A nanobody against a Herbaspirillum HPt domain

The nanobody covered a mostly helical surface of an HPt domain-containing protein from Herbaspirillum, where methionines, leucines and alanines lie among polar side chains. All structures and effects on binding described here came from computation rather than measurement.

Target sequence: MNDNQYQHINPEPLLEAMGGDAAACRHMFGTFAQSAPATFGRLEDAIKADDAQQVKREAHSLKSMTALVGAGPLTDMLKAIEQQSRAEPPQSAQPQLPELKKLFAAVAGEVRHYVEQVGVPH

Starting nanobody: QVQLQESGGGLVQAGGSLRLSCAASGYTSGILLTAWYRQAPGKEREFVAAINGFGNTYYADSVKGRFTISRDNAKNTVYLQMNSLKPEDTAVYYCAALNLVDSQNERYWGQGTQVTVSS

Predicted structure:
Amino acid sequence: MNDNQYQHINPEPLLEAMGGDAAACRHMFGTFAQSAPATFGRLEDAIKADDAQQVKREAHSLKSMTALVGAGPLTDMLKAIEQQSRAEPPQSAQPQLPELKKLFAAVAGEVRHYVEQVGVPH
Amino acid sequence: QVQLQESGGGLVQAGGSLRLSCAASGYTSGILLTAWYRQAPGKEREFVAAINGFGNTYYADSVKGRFTISRDNAKNTVYLQMNSLKPEDTAVYYCAALNLVDSQNERYWGQGTQVTVSS
Repeated sequence: MNDNQYQHINPEPLLEAMGGDAAACRHMFGTFAQSAPATFGRLEDAIKADDAQQVKREAHSLKSMTALVGAGPLTDMLKAIEQQSRAEPPQSAQPQLPELKKLFAAVAGEVRHYVEQVGVPH
Repeated sequence: QVQLQESGGGLVQAGGSLRLSCAASGYTSGILLTAWYRQAPGKEREFVAAINGFGNTYYADSVKGRFTISRDNAKNTVYLQMNSLKPEDTAVYYCAALNLVDSQNERYWGQGTQVTVSS
């Protein structure tokens, strides 16, 4: 039974890869909480500055973090932003920034909830 | 496609050390996490240690303080340093790489390397 209570993340693939150890999975999700906000801040600044090289670097890094926590739609958006930064000429990601911020905040909130579980999700 | 090759297994006396290597080749850019498992005869495969792409590590309680997982990005290789080995550490050790694409669980396994710890 696939009983994922979250809308924006999916813990099950990583949980399975860690031998079903829930504490291990929460630990690895915690690494997102430690690193992803700073990476997102740098990406946001790079997008606002239309700094294509920095957008490429930060989008690539953040994409790996969002993939680890199973945030598919956010991961896809970061792939697109990375590709836009490689175009000739580079395409600005400023139009995507409002939705990117909204989706990142939703993912980060769910990661925080998963890591800090007081009650066990059903 | 990712290919994984373990090496470094062998026979060692209790209290000794071994270093296992897991060399990755092929499509390595998508690897999010590399883990070591072990399987003793007649037992289920058990998790030993993991390292993600950012260097964060996690260890099973049975090996904490004795085993260290690390990565050499230049060589696309993950290591398991095993110190203070005990007879109960005897097993075939496998590395596995996890690639999370579109919420699908894609794991790639090595062929395994035998570790035997004599008393």

Numbering runs sequentially along each chain, without an antibody scheme. At the start, the nanobody's CDR2 lay over target residues including H27, M28 and M65, while CDR3 covered P13, L14 and A17, and CDR1 reached M28, A67 and L68.

The first trial combined N56E and Y58F in CDR2 with L100F and Q104R in CDR3, and was predicted to stabilize the complex relative to the start. E56 gave up the asparagine's packing against target T31 for a hydrogen bond to H27. F58 kept the tyrosine's contacts and added target M28, F100 left target P13 and L68 for G72 and T75, and position 104 made no lasting contact either way. No single mutation could be credited, and all four passed into the running best.

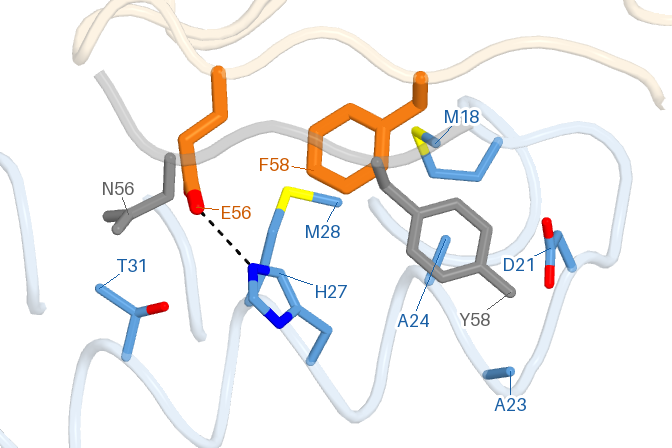
Y58F and N56E, with old side chains in gray, new ones in orange and target residues, including M18, H27, M28 and T31, in blue. Dashes in these pictures mark polar contacts in a single prediction; the text goes by what most predictions agree on, which may be fewer bonds.

Next, R107L in CDR3 was predicted to stabilize the complex and was carried forward. The leucine lost the arginine's hydrogen bond to the backbone of target E16 but still lay against E16 and A17. It probably supplied the useful packing without the cost of partly burying a charge.

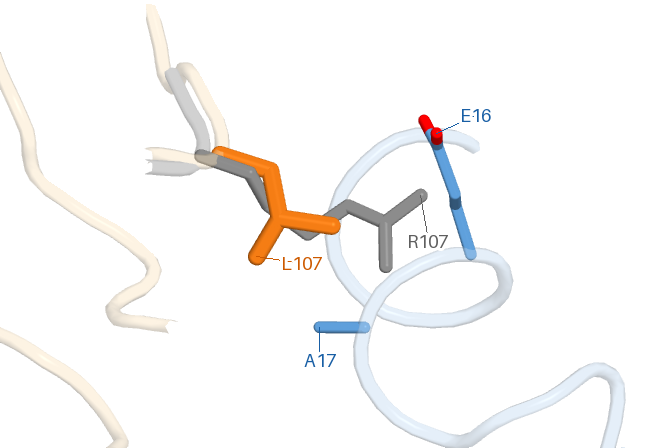
R107L beside target E16 and A17.

N52V in CDR2 was predicted to destabilize the complex greatly compared with this new running best. The asparagine had only grazed target M28, and valine merely brushed M28 and L68, while binder F54 lost contact with target S64. The branched side chain may have disturbed the loop that presents F54.

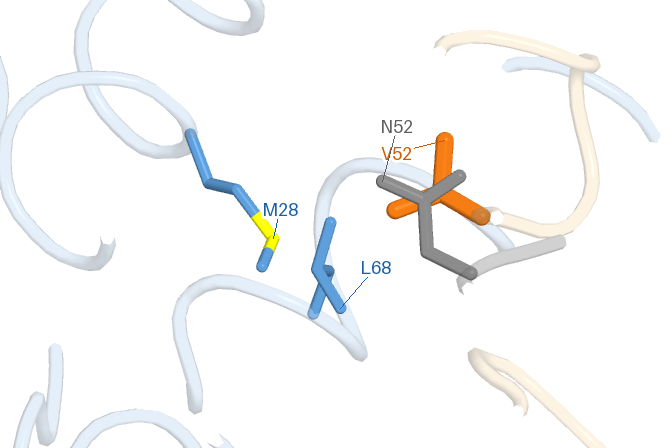
N52V with target M28 and L68.

For F58I, the prediction was a large destabilization. Isoleucine reached the same target residues as phenylalanine, M18, A24, H27 and M28, but binder L33 and A50 lost their packing against the methionines. Despite some gains elsewhere, the flat ring seemed better at holding this hydrophobic cluster together.

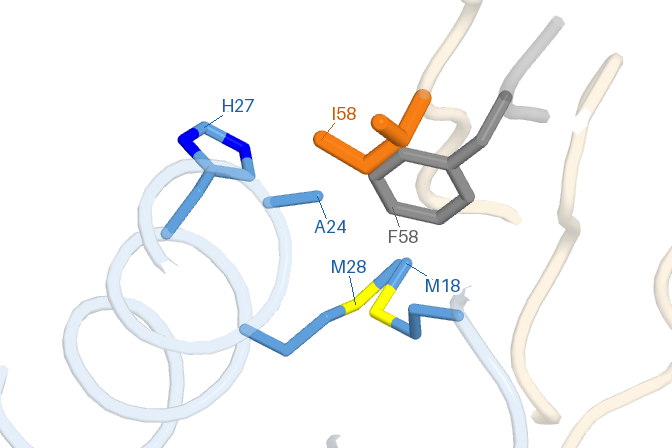
F58I among target M18, A24, H27 and M28.

The fifth trial, E56Q, was predicted to destabilize the complex sharply. Glutamine rested against target T31, as the original asparagine had, and the hydrogen bond to H27 disappeared. Since glutamine and glutamate are nearly the same size, the histidine probably favored the charged carboxylate.

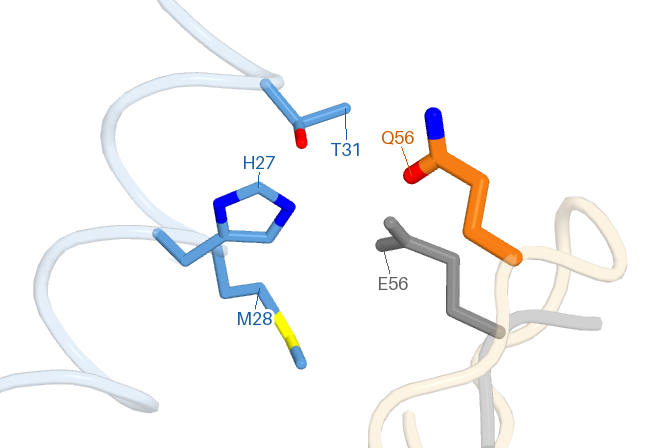
E56Q near target H27, M28 and T31.

L107I left the predicted stability essentially unchanged, and the running best kept its leucine. Both isomers covered target E16 and A17, suggesting that this spot cared little about where the side chain branched.

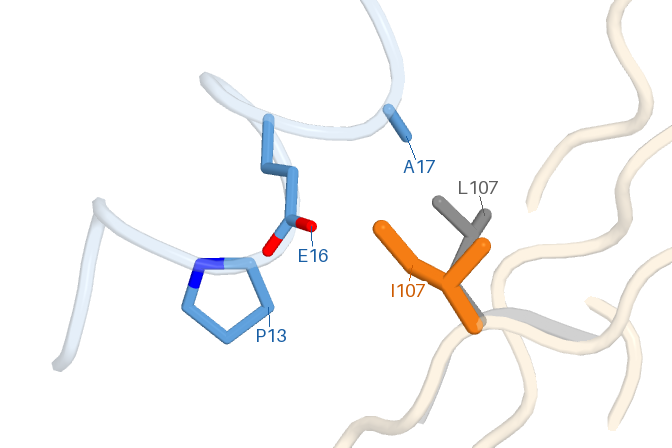
L107I with target P13, E16 and A17.

Together, A35T in CDR1, F58R, and N105S and L107I in CDR3 were predicted to destabilize the complex severely. T35 gained a hydrogen bond to the backbone of target A17, but S105 lost one to the backbone of target A67, and R58 retained only target A24 among the ring's partners. A charge beside the methionines was a plausible culprit, although only L107I had been tested alone.

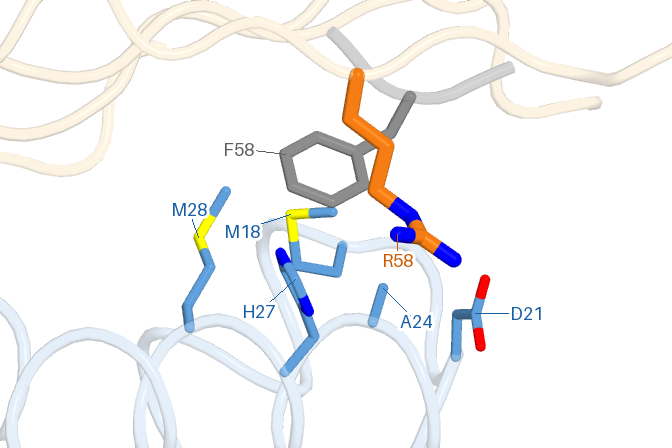
F58R with target M18, D21, A24, H27 and M28.

The eighth trial made G30S, N52Y, G53V and D102R across the three CDRs, and a large destabilization was predicted. Positions 30, 53 and 102 had no persistent target contact before or after. Y52 settled against target M28 and L68, while binder L33 lost target M28 and binder A50 lost target M18. The tyrosine may have crowded its neighbors, but its effect could not be separated from the others.

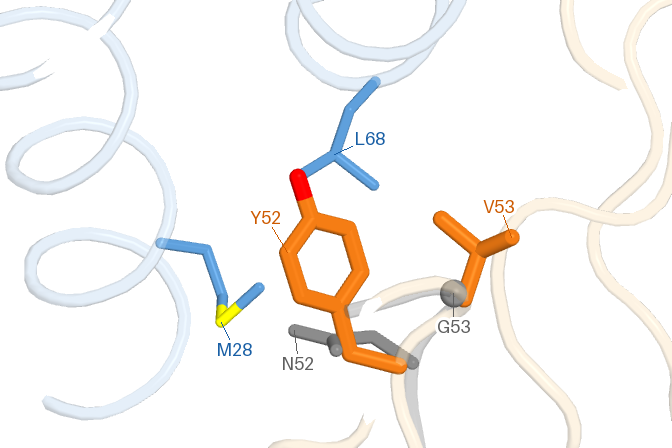
N52Y and G53V with target M28 and L68.

Combining L32I in CDR1 with L98S, F100K and N105L in CDR3 was predicted to destabilize the complex heavily. The variant could not be placed reliably on the target, so its contacts were unknown. The replaced residues had covered a largely nonpolar stretch including target P13, L14, A17, A67 and L68, which serine and lysine would be expected to suit poorly.

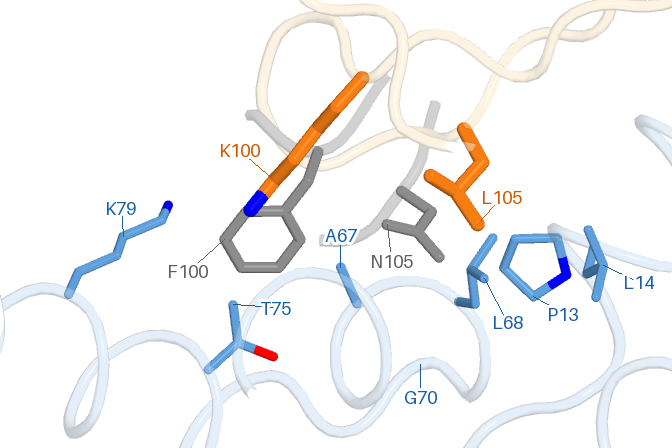
F100K and N105L with target residues including P13, A67 and T75.

On its own, F54I in CDR2 was predicted to destabilize the complex markedly. The phenylalanine had rested on target S64 and M65, whereas isoleucine found no steady partner, presumably because it lacked the ring's reach and breadth.

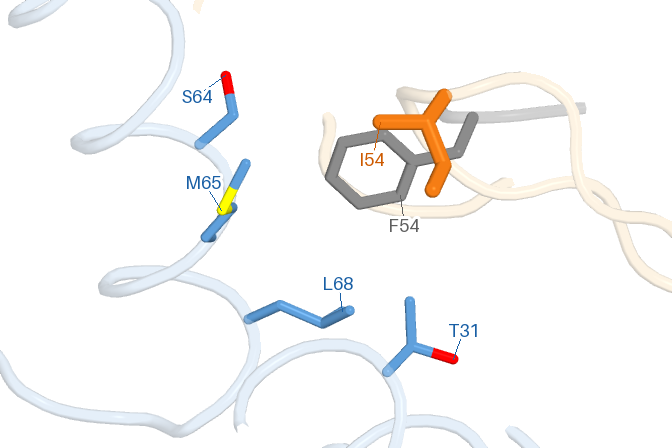
F54I near target S64, M65 and L68.

With L33M in CDR1, the complex was predicted to be far less stable. Methionine kept target M18 and M28 and added L14, but binder A50 came away from target M18, and binder F58 from target A24. The longer, more flexible chain may have gained its contact at the expense of the surrounding fit.

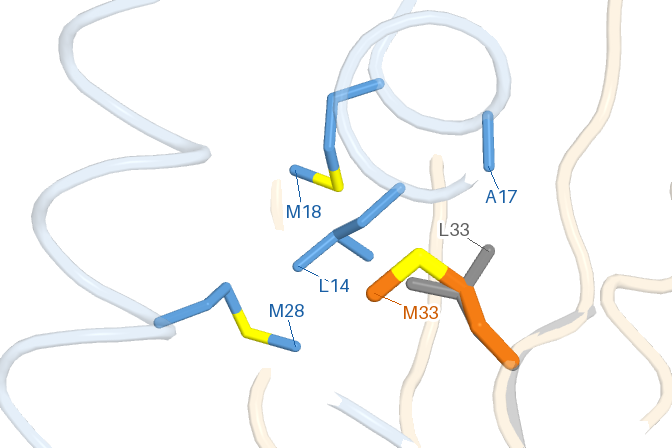
L33M among target L14, A17, M18 and M28.

The twelfth trial, L98K, was predicted to destabilize the complex greatly. Leucine had sat on target P13, L14 and A17, and the lysine variant gave no trustworthy binding arrangement. Those target side chains offer nothing to compensate a buried charge, which likely explained the result.

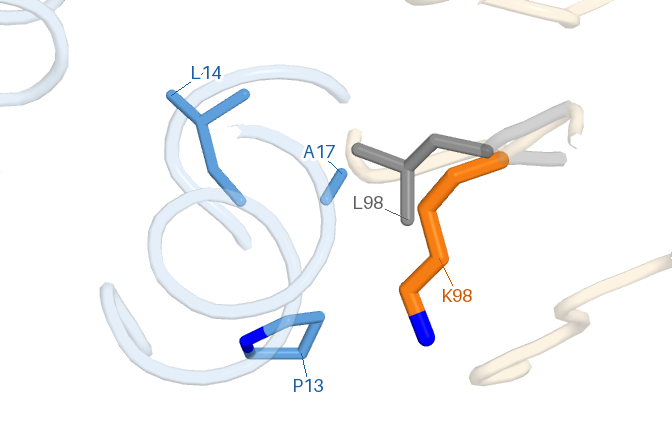
L98K, laid onto the earlier design's pose, with target P13, L14 and A17.

S103Y in CDR3 brought a strong predicted destabilization. Serine had formed a hydrogen bond with target D76, and tyrosine exchanged it for packing against G72, P73 and D76. The short polar link was apparently worth more than the added surface.

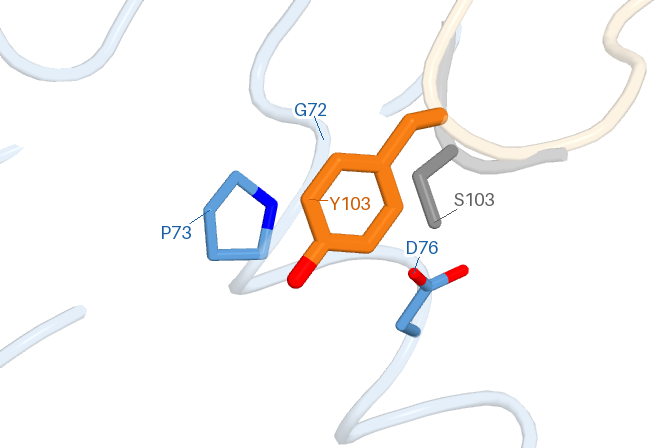
S103Y beside target G72, P73 and D76.

Back in CDR2, E56T was predicted to destabilize the complex substantially. Threonine touched target M28 and hydrogen-bonded to T31 instead of H27, while binder F58 lost target M28. A hydrogen bond to a different partner did not seem to replace the one to histidine.

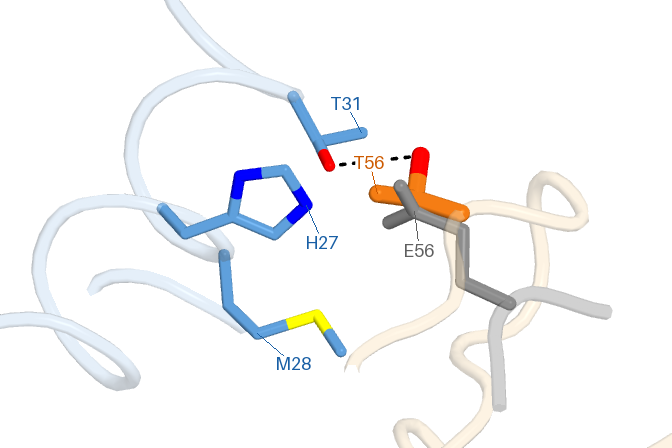
E56T with target H27, M28 and T31.

E56D, F100Y, V101I and N105V, made together, were predicted to destabilize the complex by a wide margin. The shorter D56 lost target H27 and only skimmed T31. Y100 gained a hydrogen bond to target D76 but lost G72, V105 could not keep the bond to the backbone of target A67, and I101 made no lasting contact. The lost hydrogen bonds were reasonable suspects, though neither was isolated here.

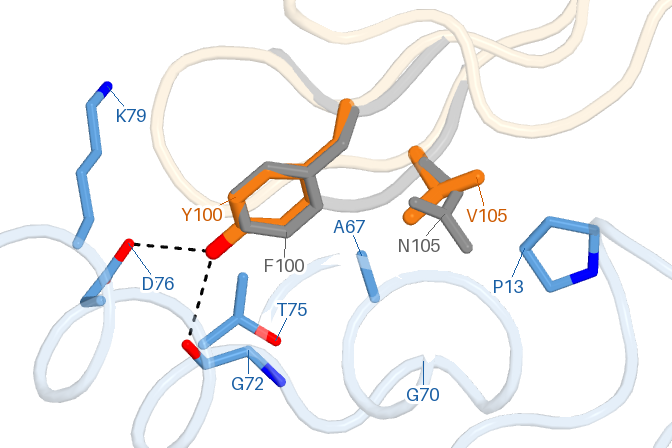
F100Y and N105V with target residues including P13, A67, T75 and D76.

G53V alone in CDR2 was predicted to stabilize the complex and joined the running best. Glycine had made no steady contact, and valine only brushed target S64. Binder N52 now packed against target M28, while binder Y37 lost its packing against target G19. These small shifts did not clearly explain the gain, though valine may have stiffened the loop. Its companions in the eighth trial had apparently masked a useful mutation.

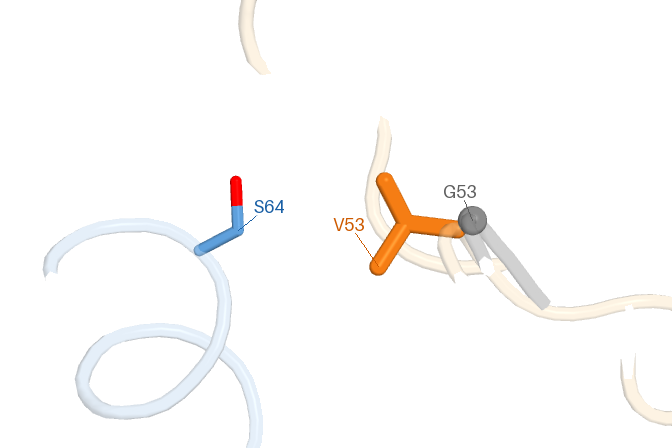
G53V beside target S64.

The best design overall carried G53V, N56E, Y58F, L100F, Q104R and R107L. It was predicted to form a far more stable complex than the starting nanobody, with a confidently modelled interface.

Final nanobody: QVQLQESGGGLVQAGGSLRLSCAASGYTSGILLTAWYRQAPGKEREFVAAINVFGETFYADSVKGRFTISRDNAKNTVYLQMNSLKPEDTAVYYCAALNFVDSRNELYWGQGTQVTVSS

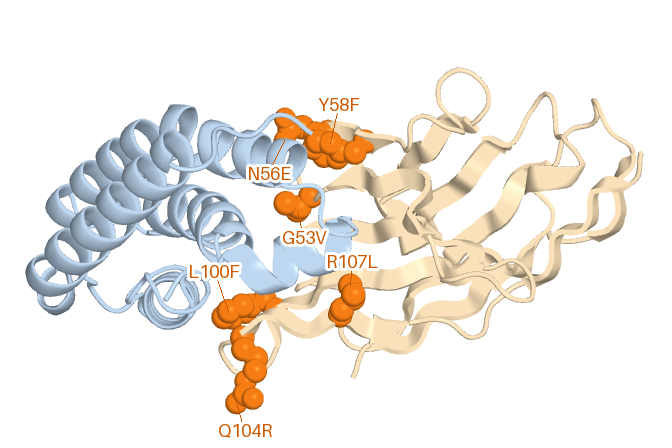
The whole final complex, with the target in pale blue, the binder in pale orange and side chains that differ from the start as orange spheres.

Against this target, the predictions favored closely fitted hydrophobic side chains. Binder L33, F47, A50 and F58 gathered around target M18, with L33 and F58 also covering M28. Binder F54 lay on target S64, M65 and L68, binder L98 on target P13, L14 and A17, and binder L32 and F100 around target A67. Phenylalanine was preferred to isoleucine at 54 and 58, valine to glycine at 53, and either leucine or isoleucine served at 107.

Around that core, the favored design made specific hydrogen bonds: a glutamate at 56 long enough to reach target H27, a small serine at 103 for target D76, and binder Y37 and N105 to the target backbone. The predictions argued against charges on the hydrophobic patches, against reshaping the side chains at binder 33 and 52, and against trading the bonds to target H27 or D76 for extra packing.